Antibody side chains at the helical surface of a sigma factor

One glutamate stands out at this site: it sits on a target helix, with the antibody's first heavy-chain loop gathered around it. The target is a sigma-70 family RNA polymerase sigma factor from Pontibacillus, possibly a single domain of it, and the binder is an Fv. All structures and binding effects here come from computation, not measurement.

Target: MELSSQQLNKIIQDERAKETFIEQLIKEYHQSITRLAFTYVKDQPLAEEVTQDVFLTCFHKIESFRNDSSIKTWLYRITINKSKDQLRKQKFIDLLPFQPDETIKK

Starting Fv: VH: QVQLVESGGGVAQPGRSLRLSCAASGFIFDIYDMHWVRQAPGKGLEWVAGIQSIRGRKYYTDSVKGRFTISRDNSRSTLYLDINSLRAEDTAVYYCARSSFIRPYGGFDLWGLGTLVTVSS VL: DIQVTQSPSSLSAFVGDRVTITCRASQGIKKYFNWYQQKPGRAPKLLISSGSFLERGVPSRFTASGSGTHFTLTISSLQPEDFATYYCQQRDNNYRIAFGGGTKVDIK

Modelled complex:
Amino acid sequence: MELSSQQLNKIIQDERAKETFIEQLIKEYHQSITRLAFTYVKDQPLAEEVTQDVFLTCFHKIESFRNDSSIKTWLYRITINKSKDQLRKQKFIDLLPFQPDETIKK
Amino acid sequence: QVQLVESGGGVAQPGRSLRLSCAASGFIFDIYDMHWVRQAPGKGLEWVAGIQSIRGRKYYTDSVKGRFTISRDNSRSTLYLDINSLRAEDTAVYYCARSSFIRPYGGFDLWGLGTLVTVSS
Amino acid sequence: DIQVTQSPSSLSAFVGDRVTITCRASQGIKKYFNWYQQKPGRAPKLLISSGSFLERGVPSRFTASGSGTHFTLTISSLQPEDFATYYCQQRDNNYRIAFGGGTKVDIK
């Protein structure tokens, strides 16, 4: 999927056109983005959280996309960066003392 | 325009079955998680069921498990709720709702006007 | 099923008053409370998503905050159009969803 200068101008001028373009990206790339995120976080719920953050980031930044790379390459870069951010968050949580024992429940 | 339109409500006797439909338009239905929420007369909102967009997983509140089936047909942009073994406590307005995809565990950002199901003898 | 306790069940206030509505979660999904407004005979309208994101077209007098299991919706200066019932909604990490019991806001 490519983003022409004419399509970019439509996205800047029309919020519905922007929403439709992002919906098309989600339909095309959601599975591959989630699989990529999973290779880093190794947890399906976390991979889905990364995927949502990727498309939110894309929604906010698409108007400044300069076609220096393909949309696919750009999405994959965002995915890798967000996956690494999630790993850093998980490492910080794992360092906390006195975690509750979640395997014993009444 | 972006909208959801429910249909299939009406009056039914206990023990009978109904199918509710929700037609989506103006957006790419396939990518959205979809839900049914009901509201008994004079009562609050009760989440009933949800279905994921991609994996198709289905979720139900405990009180309807085994009786209700949520489904979707992406080629028709339509959400369904099959209600079997109707009970008096199923009397409610049933809303179709779209989950926000852009936000983590976001709220329901699009609702239909609802369809009334009345269960009476 | 998860449960959400919402209080008060109803309140009356004057135009211009500050109104606060509280929800308590039964489980620890800390960031994922959503808030809705419902006027009689109409479908609910999403006001605030994911604990803090104000939906498009929603006035800035609506704010939400909270942490742990305690979450609030605040209307900083109540307006006549704010006469409605308000619902919170919790989502857990297993995609379970529950609404609070609602708060009916009447204008004196």

Numbering is sequential along each chain. Binder residues are marked VH or VL, and the others belong to the target. The glutamate is Glu23, which hydrogen-bonds to the VH Ile28 backbone and to VH Tyr32, and lies against VH Ile31. Nearby, VH Phe101 covers Ile26 and His30, while VH Ile102 reaches Leu56 and Phe59. Each trial changes the reference, the best design so far.

1. VH p.Asp30Thr is predicted to be unfavorable for binding. In the reference, this CDR-H1 aspartate forms a salt bridge with Lys27. The variant cannot be placed on the target with confidence, so its contacts are unknown, but losing the negative charge is a plausible cause.

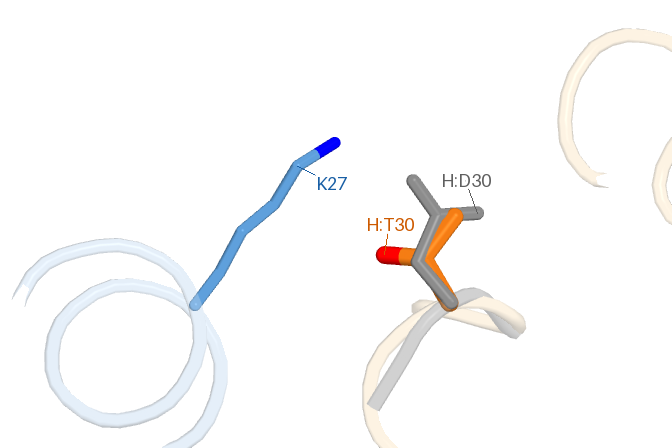
VH p.Asp30Thr laid onto the earlier pose beside Lys27, with the old side chain gray, the new one orange and the target blue. In every panel, a dashed line is a polar contact in that particular model; a bond that most other predictions lack is treated as absent in the text.

2. The VH p.Gly26Thr variant is a weaker predicted binder than the reference. This CDR-H1 glycine only grazes Arg16, and with threonine no reliable pose emerges. So faint a contact explains little; perhaps a side chain that branches next to the backbone strains the loop.

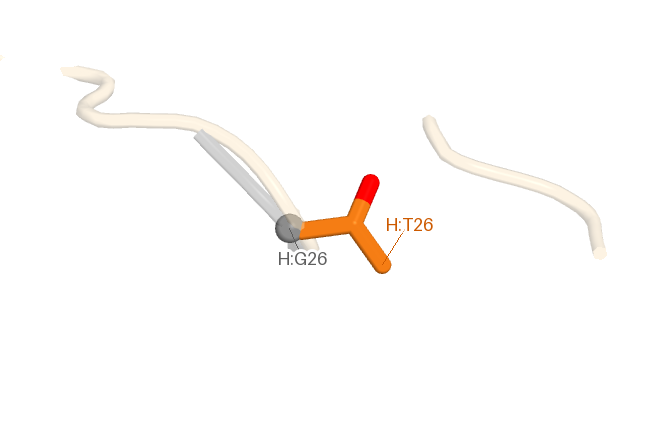
VH p.Gly26Thr laid onto the earlier pose, with no target residue near enough to draw.

3. VH p.Phe101Leu likely leaves complex formation unaffected, by prediction. The CDR-H3 phenylalanine rests on Ile26 and His30, and leucine keeps only Ile26. Hydrophobic cover for Ile26 seems sufficient here, even without a ring. The phenylalanine stays.

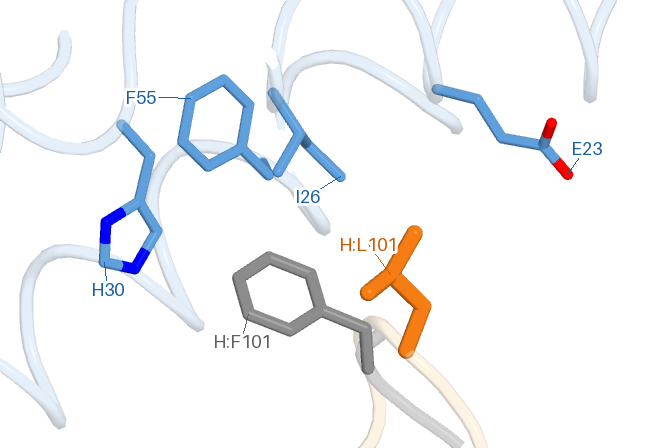
VH p.Phe101Leu with Glu23, Ile26, His30 and Phe55.

4. VH p.Ile54Phe is a computed gain for binding. In CDR-H2, isoleucine touches His30, whereas phenylalanine spans both His30 and Ile26. The broader ring probably buries more of this helix face. The pose also shifts and VH Tyr105 gains a hydrogen bond to Glu49. This variant becomes the reference.

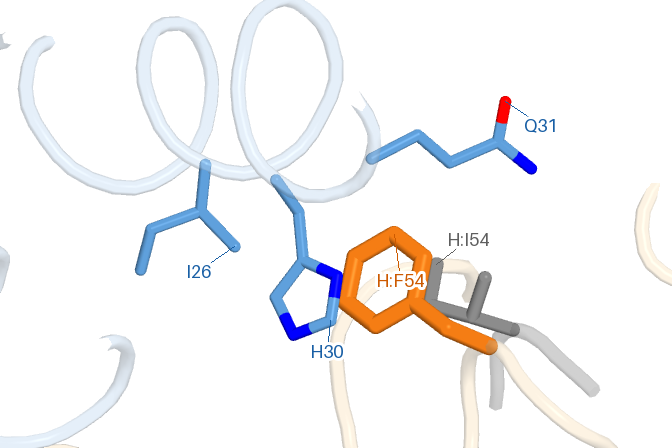
VH p.Ile54Phe with Ile26, His30 and Gln31.

5. With VH p.Phe27Glu, predicted binding goes down sharply. The phenylalanine only brushes Arg16 and Glu23; the glutamate holds no steady contact, and the Fv docks differently. A phenylalanine here commonly supports CDR-H1 from within, so I suspect that a charge in its place disturbs the loop.

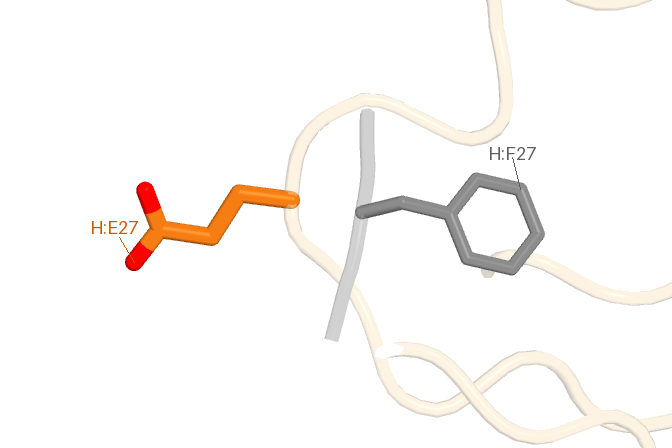
VH p.Phe27Glu, with the old binder laid onto the new pose and no target residue near enough to draw.

6. VH p.Gly26Glu is modelled as neutral for binding. In the current reference, the glycine backbone hydrogen-bonds to Arg16, and glutamate preserves that bond without adding a salt bridge. The pose shifts, and a backbone hydrogen bond between VH Arg103 and Gln52 is lost. Glycine is retained but appears dispensable, which fits branching as the trouble with threonine.

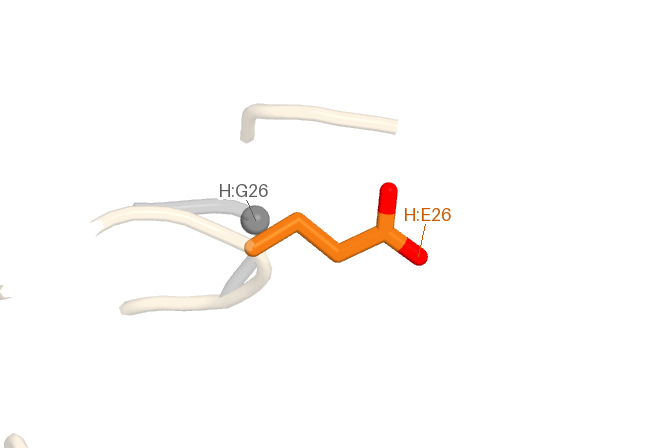
VH p.Gly26Glu, with no target residue near enough to draw.

7. The VL p.Ile29Leu variant is about equal to the reference in predicted binding. Neither side chain at this CDR-L1 position holds a steady contact with the target, so exchanging the two isomers offers the interface little. Isoleucine stays.

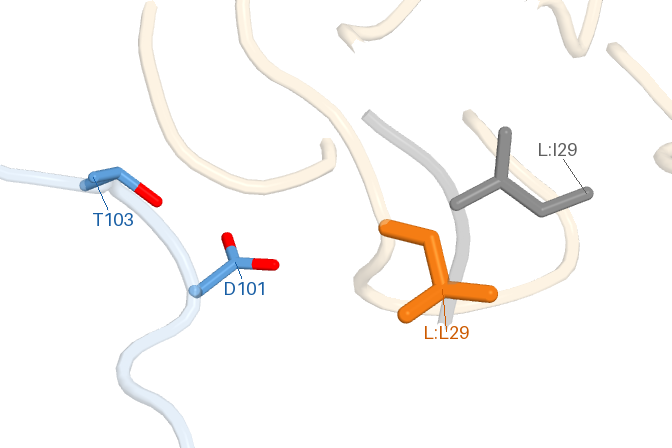
VL p.Ile29Leu with Asp101 and Thr103.

8. VH p.Tyr105Gln is expected to leave complex formation much as it is. The CDR-H3 tyrosine hydrogen-bonds to Glu49, while glutamine finds no lasting partner. As the pose shifts, VH Arg103 loses its bond to Gln52 and VH Phe101 picks up Phe55. Either the lost bonds are worth little or the new packing offsets them. The reference stands.

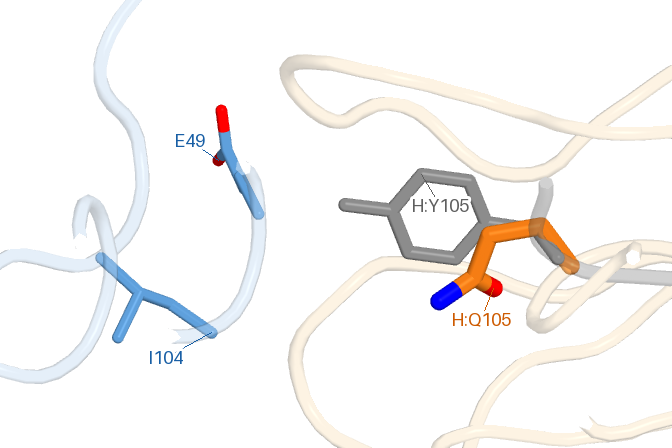
VH p.Tyr105Gln with Glu49 and Ile104.

9. VH p.Ile31Leu is a large predicted loss for binding. The CDR-H1 isoleucine nestles against Glu23, Ile26 and Lys27, whereas leucine meets Ile26, His30 and Gln52 in a different pose. The two match in size and hydrophobicity, so shape is the likely issue: leucine branches one carbon farther from the backbone.

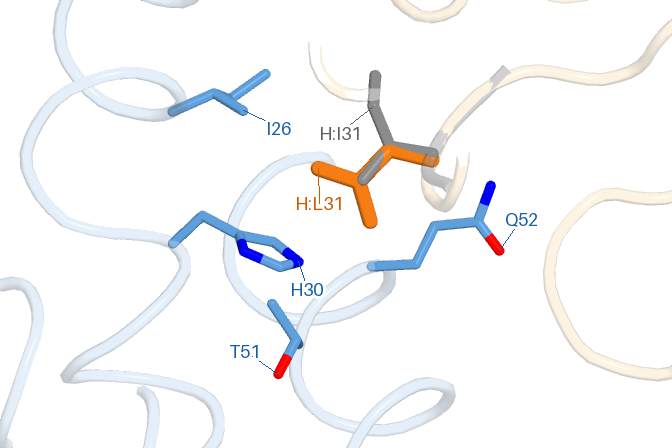
VH p.Ile31Leu with Ile26, His30, Thr51 and Gln52, the old binder laid onto the new pose.

10. For VH p.Asp30Asn, computed binding falls steeply. Asparagine has nearly the shape of aspartate but no charge, and the Lys27 salt bridge gives way to no steady contact. The pose shifts, breaking the hydrogen bonds from VH Ile28 to Glu23, VH Arg103 to Gln52 and VH Tyr105 to Glu49. Taken with threonine, this suggests that the charge anchors the loop.

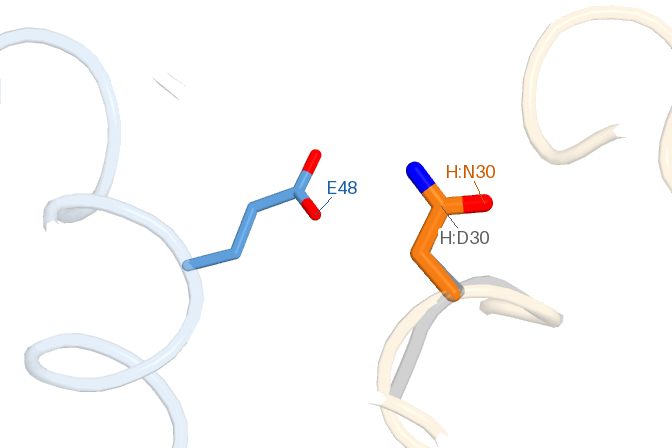
VH p.Asp30Asn with Glu48, the old binder laid onto the new pose.

11. VH p.Ile31His is predicted to be strongly unfavorable for binding. The isoleucine's fit against Glu23, Ile26 and Lys27 is replaced by no trustworthy pose at all. A flat, polar ring presumably suits this spot poorly, and like leucine, histidine lacks a branch next to the backbone.

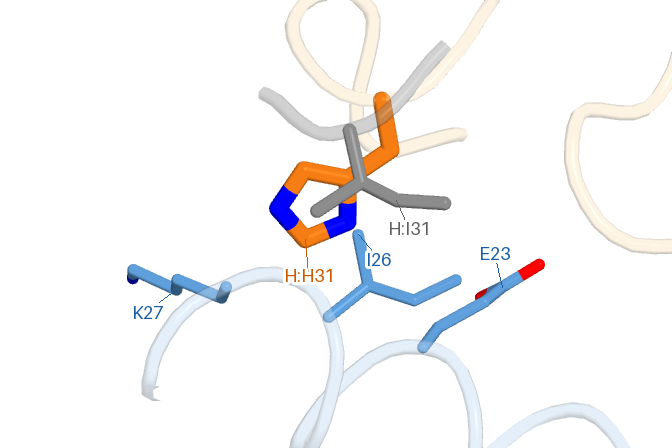
VH p.Ile31His with Glu23, Ile26 and Lys27.

12. The VL p.Asn93Ser variant is much like the reference in modelled binding. The CDR-L3 asparagine skims Glu49, and the shorter serine has no steady contact. VH Tyr105 also loses its bond to Glu49, suggesting that this edge of the site contributes little. The change is not kept.

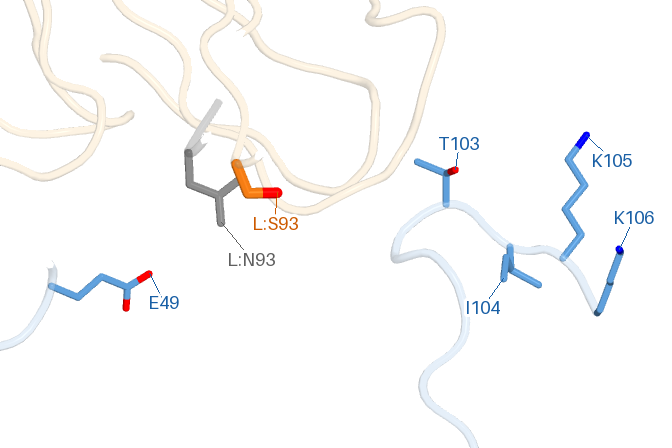
VL p.Asn93Ser with Glu49, Thr103, Ile104, Lys105 and Lys106.

13. VL p.Asn93Lys likely has little effect on predicted complex formation. Lysine could in principle pair with Glu49, which the asparagine skims, but it settles on no partner. The bonds from VH Arg103 to Gln52 and VH Tyr105 to Glu49 both disappear at no evident cost. Asparagine stays.

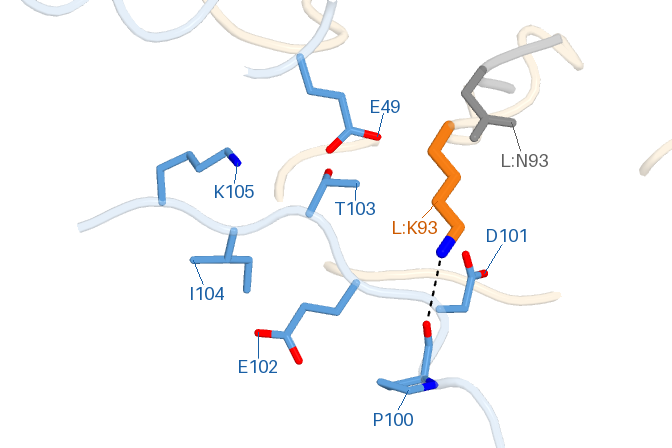
VL p.Asn93Lys with Glu49 and the stretch from Pro100 to Lys105.

14. VL p.Gly28Ala is computed to be binding-neutral. Neither residue at this CDR-L1 position engages the target steadily. The pose shifts, but the added methyl group appears to bury nothing useful, and the reference keeps glycine.

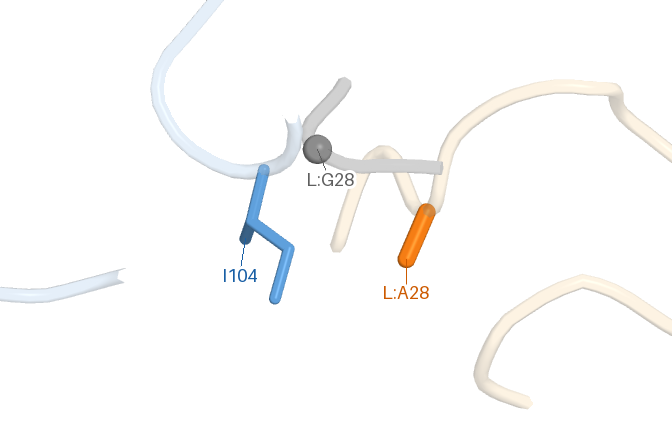
VL p.Gly28Ala with Ile104, the old binder laid onto the new pose.

15. With VL p.Arg56Lys, predicted binding stays put. This CDR-L2 arginine forms salt bridges with Glu15 and Glu19 in the starting design, but only grazes them in the current reference. Lysine loses even that as the pose shifts, so there is probably little left to lose. Arginine is retained.

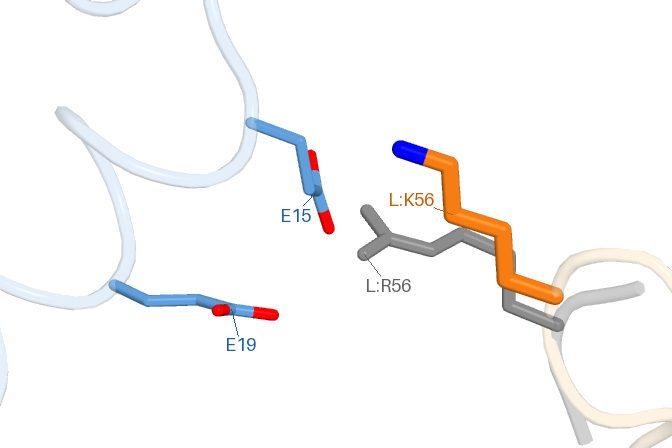
VL p.Arg56Lys with Glu15 and Glu19.

16. VH p.Ile31Val is predicted to be favorable for binding. Valine keeps the isoleucine's contacts with Glu23, Ile26 and Lys27, while the bonds from VH Arg103 to Gln52 and VH Tyr105 to Glu49 are lost. The contacts alone do not explain the gain. Valine retains the early branch that leucine and histidine lack, and with one carbon fewer it may fit more easily. The change is carried forward.

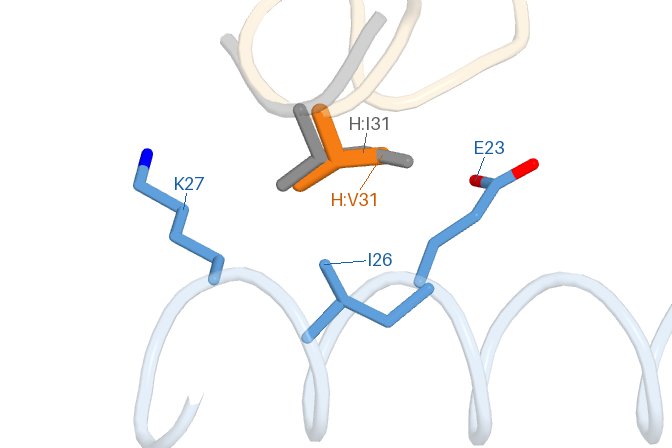
VH p.Ile31Val with Glu23, Ile26 and Lys27.

The best design overall is VH p.Ile31Val/p.Ile54Phe. It is predicted to bind far better than the start, with a confidently modelled interface.

Final Fv: VH: QVQLVESGGGVAQPGRSLRLSCAASGFIFDVYDMHWVRQAPGKGLEWVAGIQSFRGRKYYTDSVKGRFTISRDNSRSTLYLDINSLRAEDTAVYYCARSSFIRPYGGFDLWGLGTLVTVSS VL: DIQVTQSPSSLSAFVGDRVTITCRASQGIKKYFNWYQQKPGRAPKLLISSGSFLERGVPSRFTASGSGTHFTLTISSLQPEDFATYYCQQRDNNYRIAFGGGTKVDIK

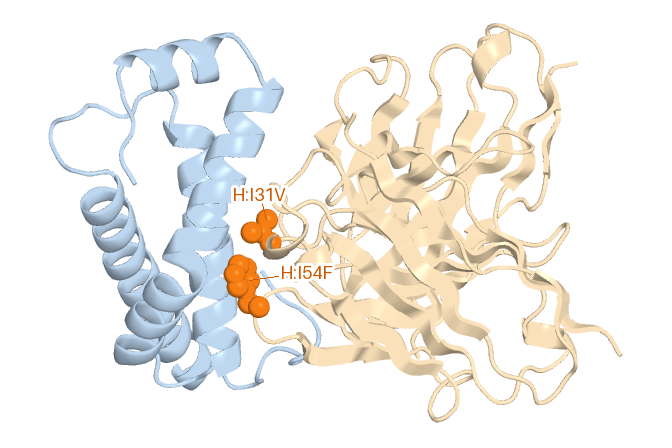
The whole final complex, with the target pale blue, the binder pale orange and the side chains that differ from the start as orange spheres.

The predictions favor a binder whose VH loops grip the helix face bearing Glu23, Ile26, Lys27 and His30. They favor aspartate at VH 30 opposite Lys27, a small beta-branched hydrophobic residue at VH 31, and phenylalanine at VH 54 across Ile26 and His30. VH 101 takes either phenylalanine or leucine over Ile26.

Around this core, VH Ile28 and VH Tyr32 hydrogen-bond to Glu23, VH Arg55 pairs with Glu48, and VH Ile102 and VH Pro104 cover Phe59 and Leu56, though no trial tests these positions. The VL positions tried and the hydrogen bonds to Glu49 and Gln52 seem to matter little. On these predictions, avoid threonine at VH 26, glutamate in place of VH Phe27, an uncharged residue at VH 30, and leucine or histidine at VH 31.